Researcher: The binder covers a surface made of one helix and the neighbouring strands and loops of a NUDIX domain-containing protein from Bacillota.

The target sequence is: MICEVYDLNRLKTYKYVVIIAKYHGKWILCKHKERDTWETAGGHIELGETPLDAAKRELFEETGAVSFDIKPIFDYWAADKTSDVNGSEANGMVFYADIKKLGDLPESEMEKVRCFETLPSNLTYKDITPKLFQHLDKNFKHLLSV

The starting design, a 64-residue minibinder, is: ETVLERGLRILRRLRDEGVLSEASFRAFQALEGAEVSDEDIAFILRVLERMARRRAERQARAAQ

Modelled complex:
């Protein structure tokens, strides 16, 4: 699996959004009902949505966030070089969100959310998520001030 | 009628029809008394209506 990051708006089209979110100074991550791992909120951009629309929707759906500040920060691309299956390629827009109010979790593919001081070791996308967080920390550190 | 009141009426019907889960209805209901803007409430309503539409479509396909 390779993952590359790009300045915002470098990609011509987007399949996915990823939301790196904080709640009260900690990272909020989601646990999928069918997995024992943690992941950022995110998912496919749907017909008729802007990437921002999709990011807001996914953040609510997967964390229950009902009030937040959110902005796009950069693009990413990832692929599994050992697979010749179409759809092993991901291209998306990464958002940073500061959640002001966290409501109840609606029905979704996610079982629950949890706040972390630092990324856990058992990540769903272990070849992608750390690179996104590293890029955020390196190039967008001003967003991370407490 | 406020956006919250209209949303509750719409989503209660969708829950009663079986196309919106109880968890999703309660997530909207919890906005009552919260300091959340009408604009944010309206956005959340649209998201939940879309979720209900998808559930209805899945149910229709499963019945074929």
């Amino acid at each position: 699996m390779i993952c590359e990051v790009y300045d915002l708006n470098r990609l011509k089209t987007y399949k996915y959004v990823v939301i790196i979110a904080k709640y009260h100074g900690k990272w909020i991550l989601c646990k999928h009902k069918e997995r024992d791992t943690w992941e950022t909120a995110g998912g496919h951009i749907e017909l008729g949505e802007t990437p921002l629309d999709a990011a807001k929707r996914e953040l609510f759906e997967e964390t229950g966030a009902v009030s937040f500040d959110i902005k796009p920060i950069f693009d990413y691309w990832a692929a599994d070089k050992t697979s010749d299956v179409n759809g092993s390629e991901a291209n998306g827009m990464v958002f940073y969100a500061d959640i002001k109010k966290l409501g109840d979790l609606p029905e979704s593919e996610m079982e629950k959310v949890r706040c972390f001081e630092t990324l856990p070791s058992n990540l769903t996308y272990k070849d992608i998520t750390p690179k996104l967080f590293q890029h955020l920390d390196k190039n967008f550190k001003h967003l991370l001030s407490v | 009628e406020t956006v919250l009141e209209r949303g509750l009426r719409i989503l209660r019907r969708l829950r009663d029809e079986g196309v919106l889960s109880e968890a999703s209805f309660r997530a909207f209901q919890a906005l009552e008394g919260a300091e959340v803007s009408d604009e944010d409430i309206a956005f959340i309503l649209r998201v939940l209506e879309r979720m209900a539409r998808r559930r209805a479509e899945r149910q229709a396909r499963a019945a074929q």

How does it sit there?

Modeller: Its second and third helices make most of the contacts, lying over target Phe60 and Val66 and the charged residues around them. All structures and outcomes here are computer predictions, not measurements.

Researcher: Binder Arg50, in the third helix, forms salt bridges with target Glu46 and Glu49 but lies near the like-charged Arg57. What does Arg50→Thr do?

Modeller: Predicted affinity decreases sharply, and the variant has no reliable placement on the target. Threonine is short and neutral, so losing the salt bridges probably outweighs any relief from repulsion.

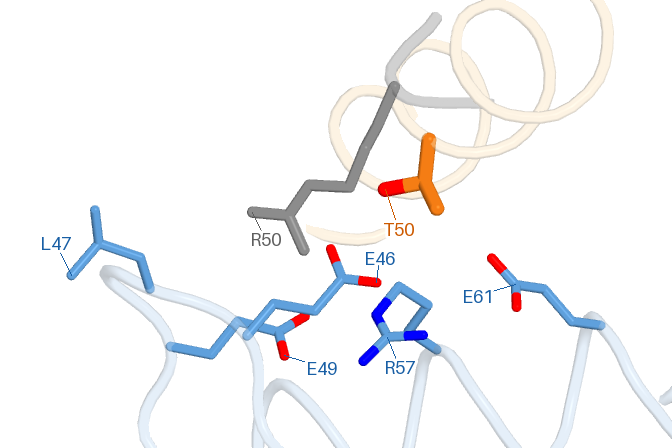
Arg50→Thr near target Glu46, Glu49 and Arg57, with the old side chain gray, the new one orange and target residues blue. In every panel, a dashed line is a polar contact in that particular model; some don't hold up in repeat predictions, and the text doesn't count them.

Researcher: On the same helix, Phe43 rests against target Lys56 and Arg57. How about Phe43→Asp?

Modeller: It is predicted to be very harmful, leaving the binding mode uncertain. Aspartate might seem to suit positive neighbours, but their side chains have long hydrocarbon stems that probably favor a broad nonpolar partner.

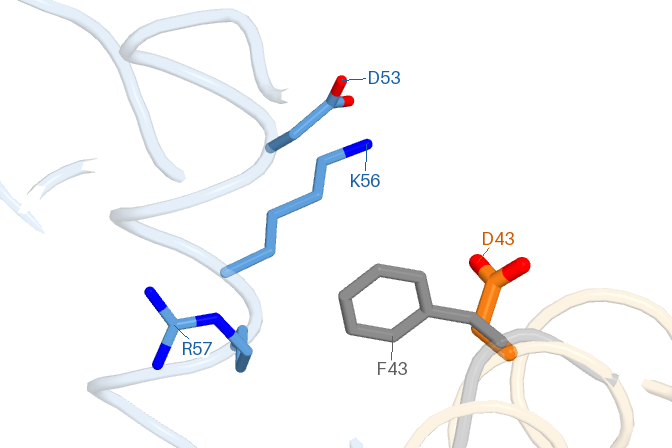
Phe43→Asp beside target Asp53, Lys56 and Arg57.

Researcher: Ala30, in the binder's second helix, only grazes target Asp104. What follows from Ala30→Asn?

Modeller: Predicted affinity increases, and this variant becomes the current lead. Asn30 hydrogen-bonds to Asp104, likely because its amide supplies the reach and the donor that a methyl group lacks.

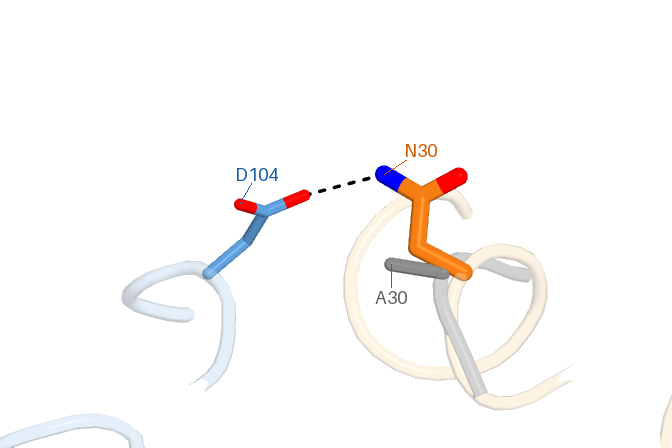
Ala30→Asn next to target Asp104.

Researcher: Binder Arg26, a turn earlier, also just brushes Asp104. And Arg26→Leu?

Modeller: That is predicted to be harmless but no help, so the lead stays. Leucine is equally peripheral, suggesting that the charge here contributes little. Elsewhere, binder Phe43 loses contact with target Arg57.

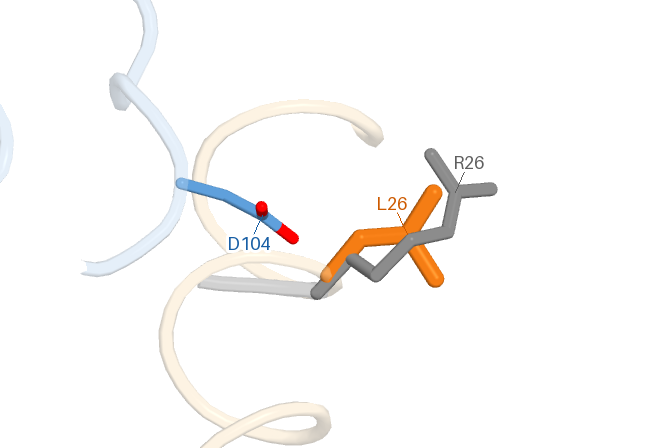
Arg26→Leu near target Asp104.

Researcher: Leu31, in the second helix, leans on target Val66. What happens with Leu31→Ala?

Modeller: There is a large decrease in predicted affinity. Alanine still touches Val66, so the contacts alone don't explain it; the smaller side chain may leave nonpolar space unfilled.

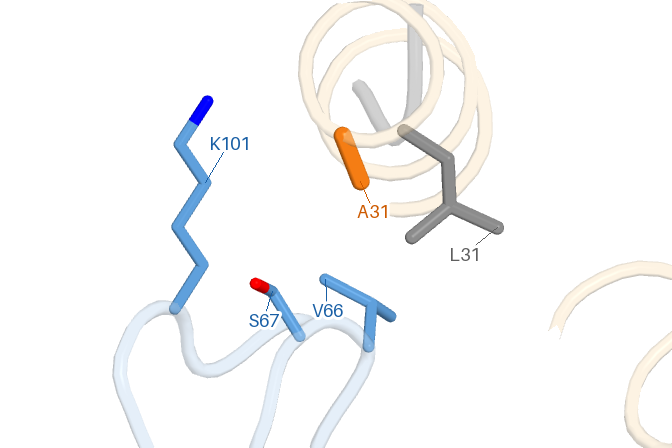
Leu31→Ala near target Val66, Ser67 and Lys101, with the old binder laid onto the new pose.

Researcher: Asp40, in the third helix, hardly reaches target Val66. How does Asp40→Glu fare?

Modeller: The mutation is predicted to be helpful and joins Asn30 in the current lead. Glu40 lies against target Ser67 and hydrogen-bonds to it. The extra methylene probably brings the carboxylate within reach of polar partners.

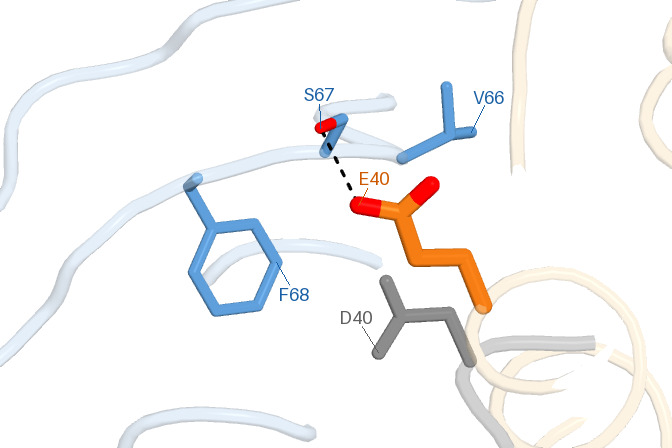
Asp40→Glu beside target Val66, Ser67 and Phe68.

Researcher: In this lead, binder Phe43 contacts target Lys56. What about Phe43→Val?

Modeller: Predicted affinity decreases steeply, with no dependable docking arrangement. Valine is nonpolar yet fares badly, as aspartate does, which suggests the position needs the ring's size and flat face.

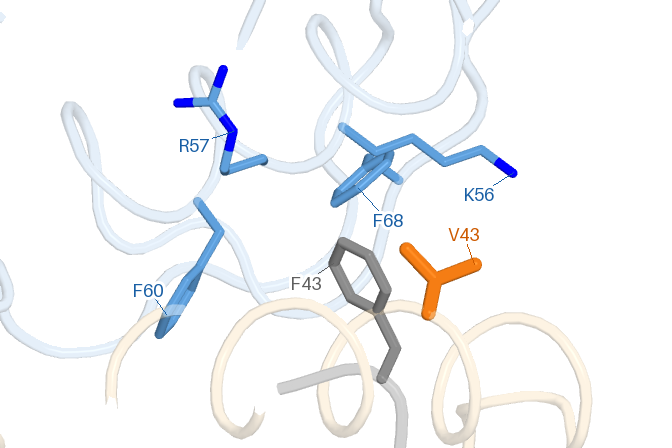
Phe43→Val among target Lys56, Arg57, Phe60 and Phe68.

Researcher: Farther along that helix, Arg55 makes a salt bridge with target Glu107. What is the effect of Arg55→Phe?

Modeller: Predicted affinity is about the same, and the lead is unchanged. Phenylalanine finds no consistent partner, so the bridge seems dispensable, perhaps because water competes for charges at the interface's edge.

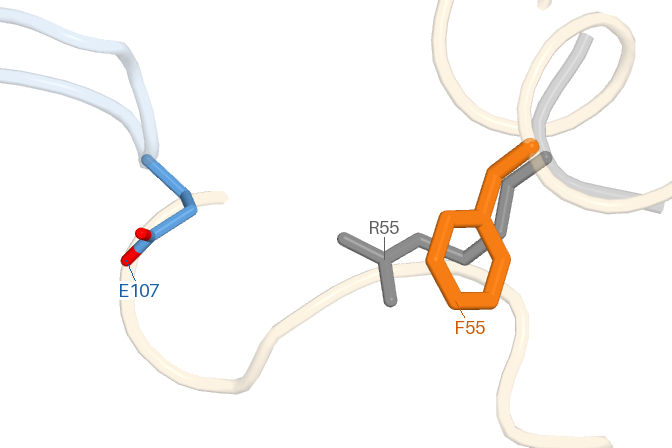
Arg55→Phe near target Glu107.

Researcher: Ile44, also in the third helix, sits against target Phe60 and Val66. And Ile44→Tyr?

Modeller: This one is predicted to be strongly harmful. Tyrosine keeps those contacts and hydrogen-bonds to the Val66 backbone, while binder Arg50 gains packing against target Glu46. However, binder Glu40 loses its hold on Ser67. The larger ring may crowd the site, though the contacts don't settle the cause.

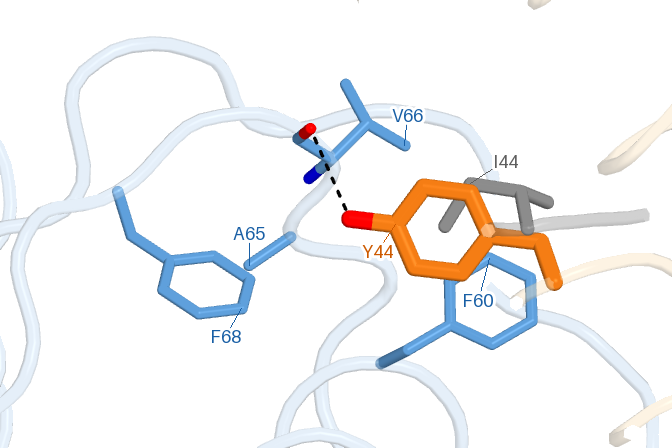
Ile44→Tyr beside target Phe60, Ala65, Val66 and Phe68.

Researcher: Back at binder Leu31, which touches target Val66, what does Leu31→Phe give?

Modeller: An increase in predicted affinity, making this the current lead. The ring spans both Val66 and Phe60, plausibly filling the nonpolar patch better than leucine or alanine. Binder Ala27 trades target Asp104 for Phe60, and Asn30 gains contact with Gly103 and a hydrogen bond to the Asp104 backbone. Binder Glu40 parts from Ser67, so that particular contact appears optional.

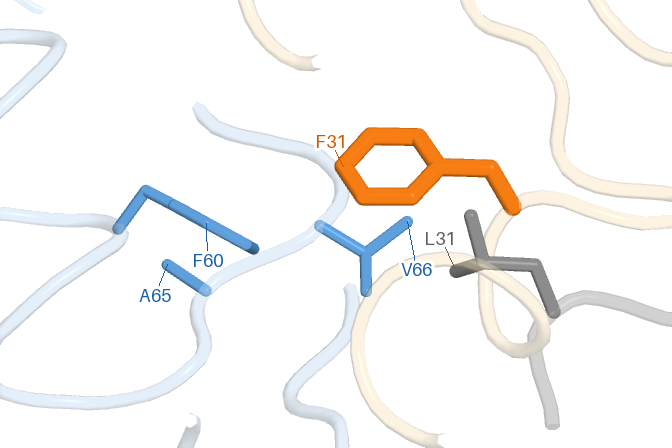
Leu31→Phe beside target Phe60, Ala65 and Val66.

Researcher: Ala27, in the second helix, now nestles against target Phe60 and Pro106. How does Ala27→Pro do?

Modeller: Predicted affinity decreases greatly, and no convincing complex emerges. Proline lacks the backbone NH that a helix relies on, and its ring may also be too bulky for so close an approach.

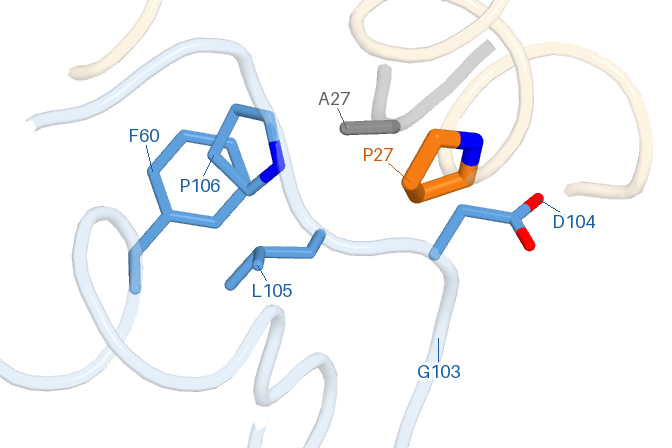
Ala27→Pro near target Phe60, Asp104 and Pro106, with the variant laid onto the earlier design's pose.

Researcher: Binder Phe31 covers target Phe60 and Val66. What comes of Phe31→Trp?

Modeller: It is predicted to be very harmful. Tryptophan touches Val66 and Gly103 but misses Phe60. Binder Ala27 also leaves Phe60, and Asn30 loses Gly103 and the Asp104 backbone bond, although binder Ser21 gains a hydrogen bond to Glu107. The site seems to have a preferred size, with alanine too small and tryptophan too large.

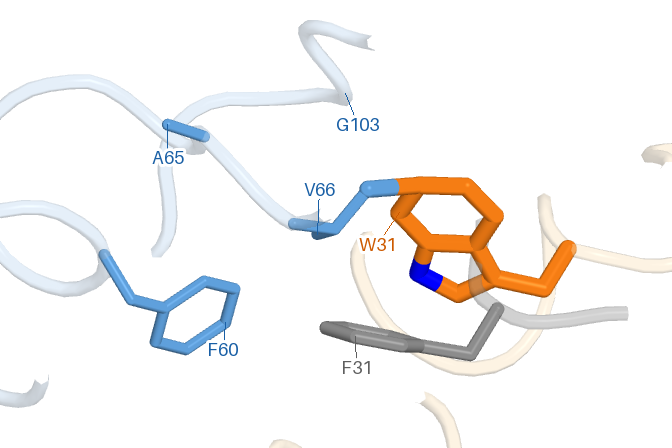
Phe31→Trp among target Phe60, Ala65, Val66 and Gly103.

Researcher: Binder Asn30 lies against target Gly103 and Asp104, hydrogen-bonding to the latter's side chain and backbone. And Asn30→Arg?

Modeller: Predicted affinity holds roughly level, so the lead keeps asparagine. Arginine retains the packing, forms a salt bridge with Asp104 and hydrogen-bonds through its backbone to target Lys101. One set of polar interactions apparently substitutes for the other.

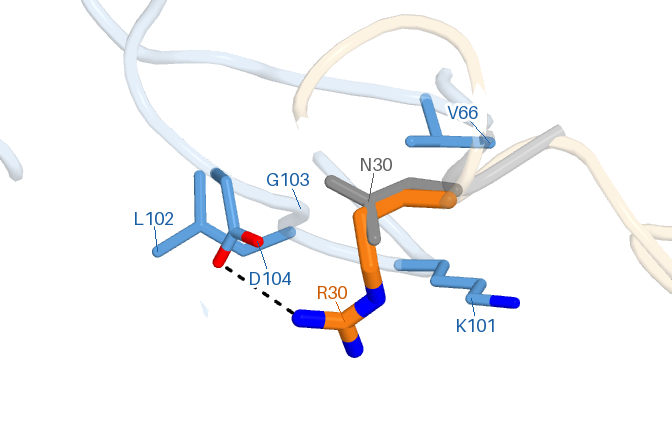
Asn30→Arg near target Lys101, Gly103 and Asp104.

Researcher: Arg54, in the third helix, pairs with target Glu46. What about Arg54→Lys?

Modeller: The swap is predicted to be harmless, without displacing the lead. Lysine preserves the salt bridge, so either long, positive side chain seems adequate.

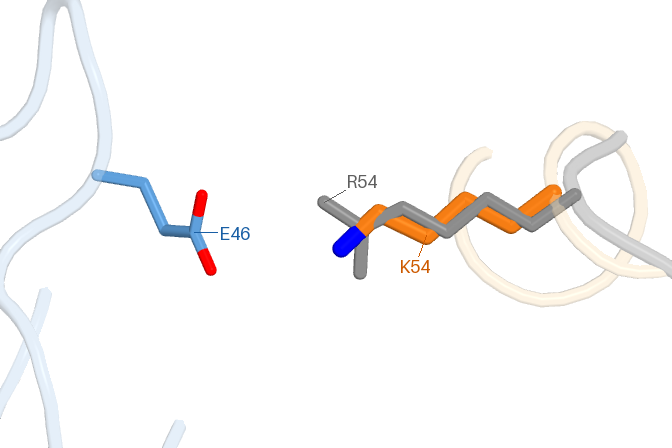
Arg54→Lys beside target Glu46.

Researcher: Returning to binder Ala27, against target Phe60 and Pro106, what does Ala27→Val do?

Modeller: It brings a large decrease in predicted affinity. Valine keeps both contacts and adds Asp104, and binder Glu40 regains Ser67, but Asn30 loses its packing and its bond to the Asp104 backbone. Together with proline, this suggests little room for bulk and a need for a residue that favors helices.

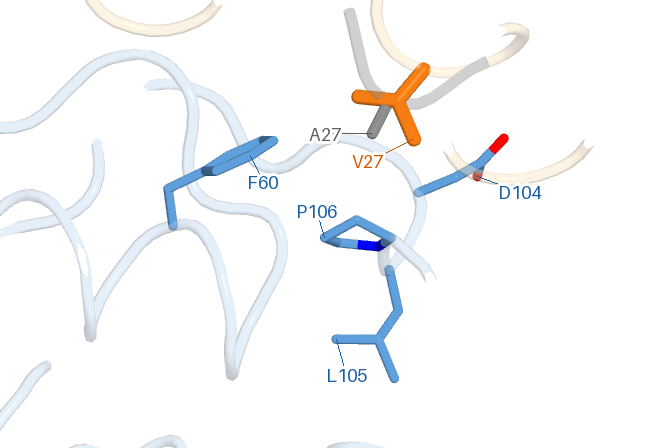
Ala27→Val among target Phe60, Asp104, Leu105 and Pro106.

Researcher: In the current lead, binder Glu40 forms a salt bridge with target Lys56. How does Glu40→Arg turn out?

Modeller: Predicted affinity decreases heavily. Arginine makes no lasting contact, probably because a positive charge is unwelcome near Lys56. Binder Glu39 takes over that bridge and Phe28 reaches Phe60, but binder Asn30, Val36 and Phe43 each lose an interaction, with target Asp104, Ser67 and Asp53 respectively.

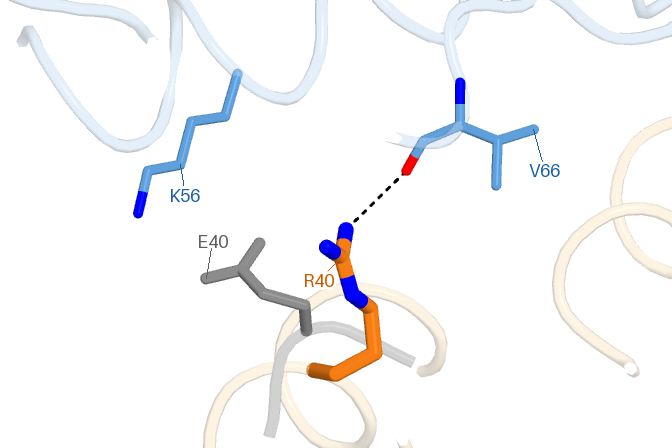
Glu40→Arg near target Lys56 and Val66.

Researcher: Which design comes out best overall?

Modeller: The one carrying Ala30→Asn/Leu31→Phe/Asp40→Glu. Its predicted affinity is far higher than the starting design's, and its interface is modelled with confidence.

Its sequence is: ETVLERGLRILRRLRDEGVLSEASFRAFQNFEGAEVSDEEIAFILRVLERMARRRAERQARAAQ

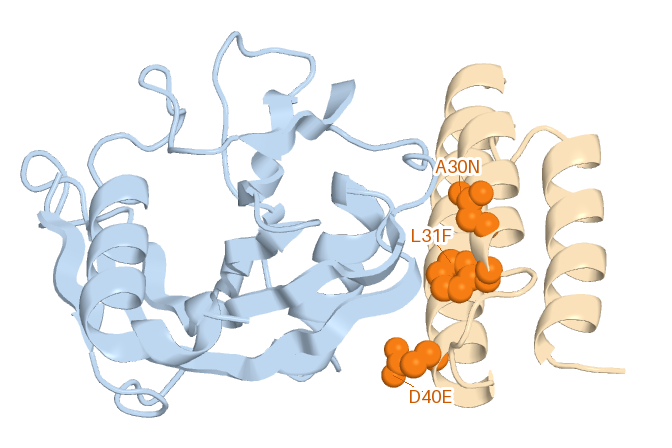
The final complex, with the target pale blue, the binder pale orange and side chains that differ from the start as orange spheres.

Researcher: What does this target want from a binder?

Modeller: The predictions favor a closely fitted nonpolar centre over target Phe60 and Val66: phenylalanine at binder position 31, a small alanine at 27 and isoleucine at 44. Binder Phe43 supplies a broad ring against target Lys56 and Arg57. Val47, Leu48 and Met51 extend the binder's packing, though no variant tests them.

Around that centre, they favor asparagine or arginine at 30 facing target Asp104, glutamate at 40 near Lys56 and Ser67, and arginine at 50 with arginine or lysine at 54 facing Glu46. Positions 26 and 55 tolerate the nonpolar replacements tried.

They disfavor shrinking the side chains at 31 or 43, adding bulk or proline at 27, tryptophan at 31, tyrosine at 44, a positive charge at 40 and a short, neutral residue at 50. An added contact can come with much weaker predicted binding when neighbouring residues lose theirs.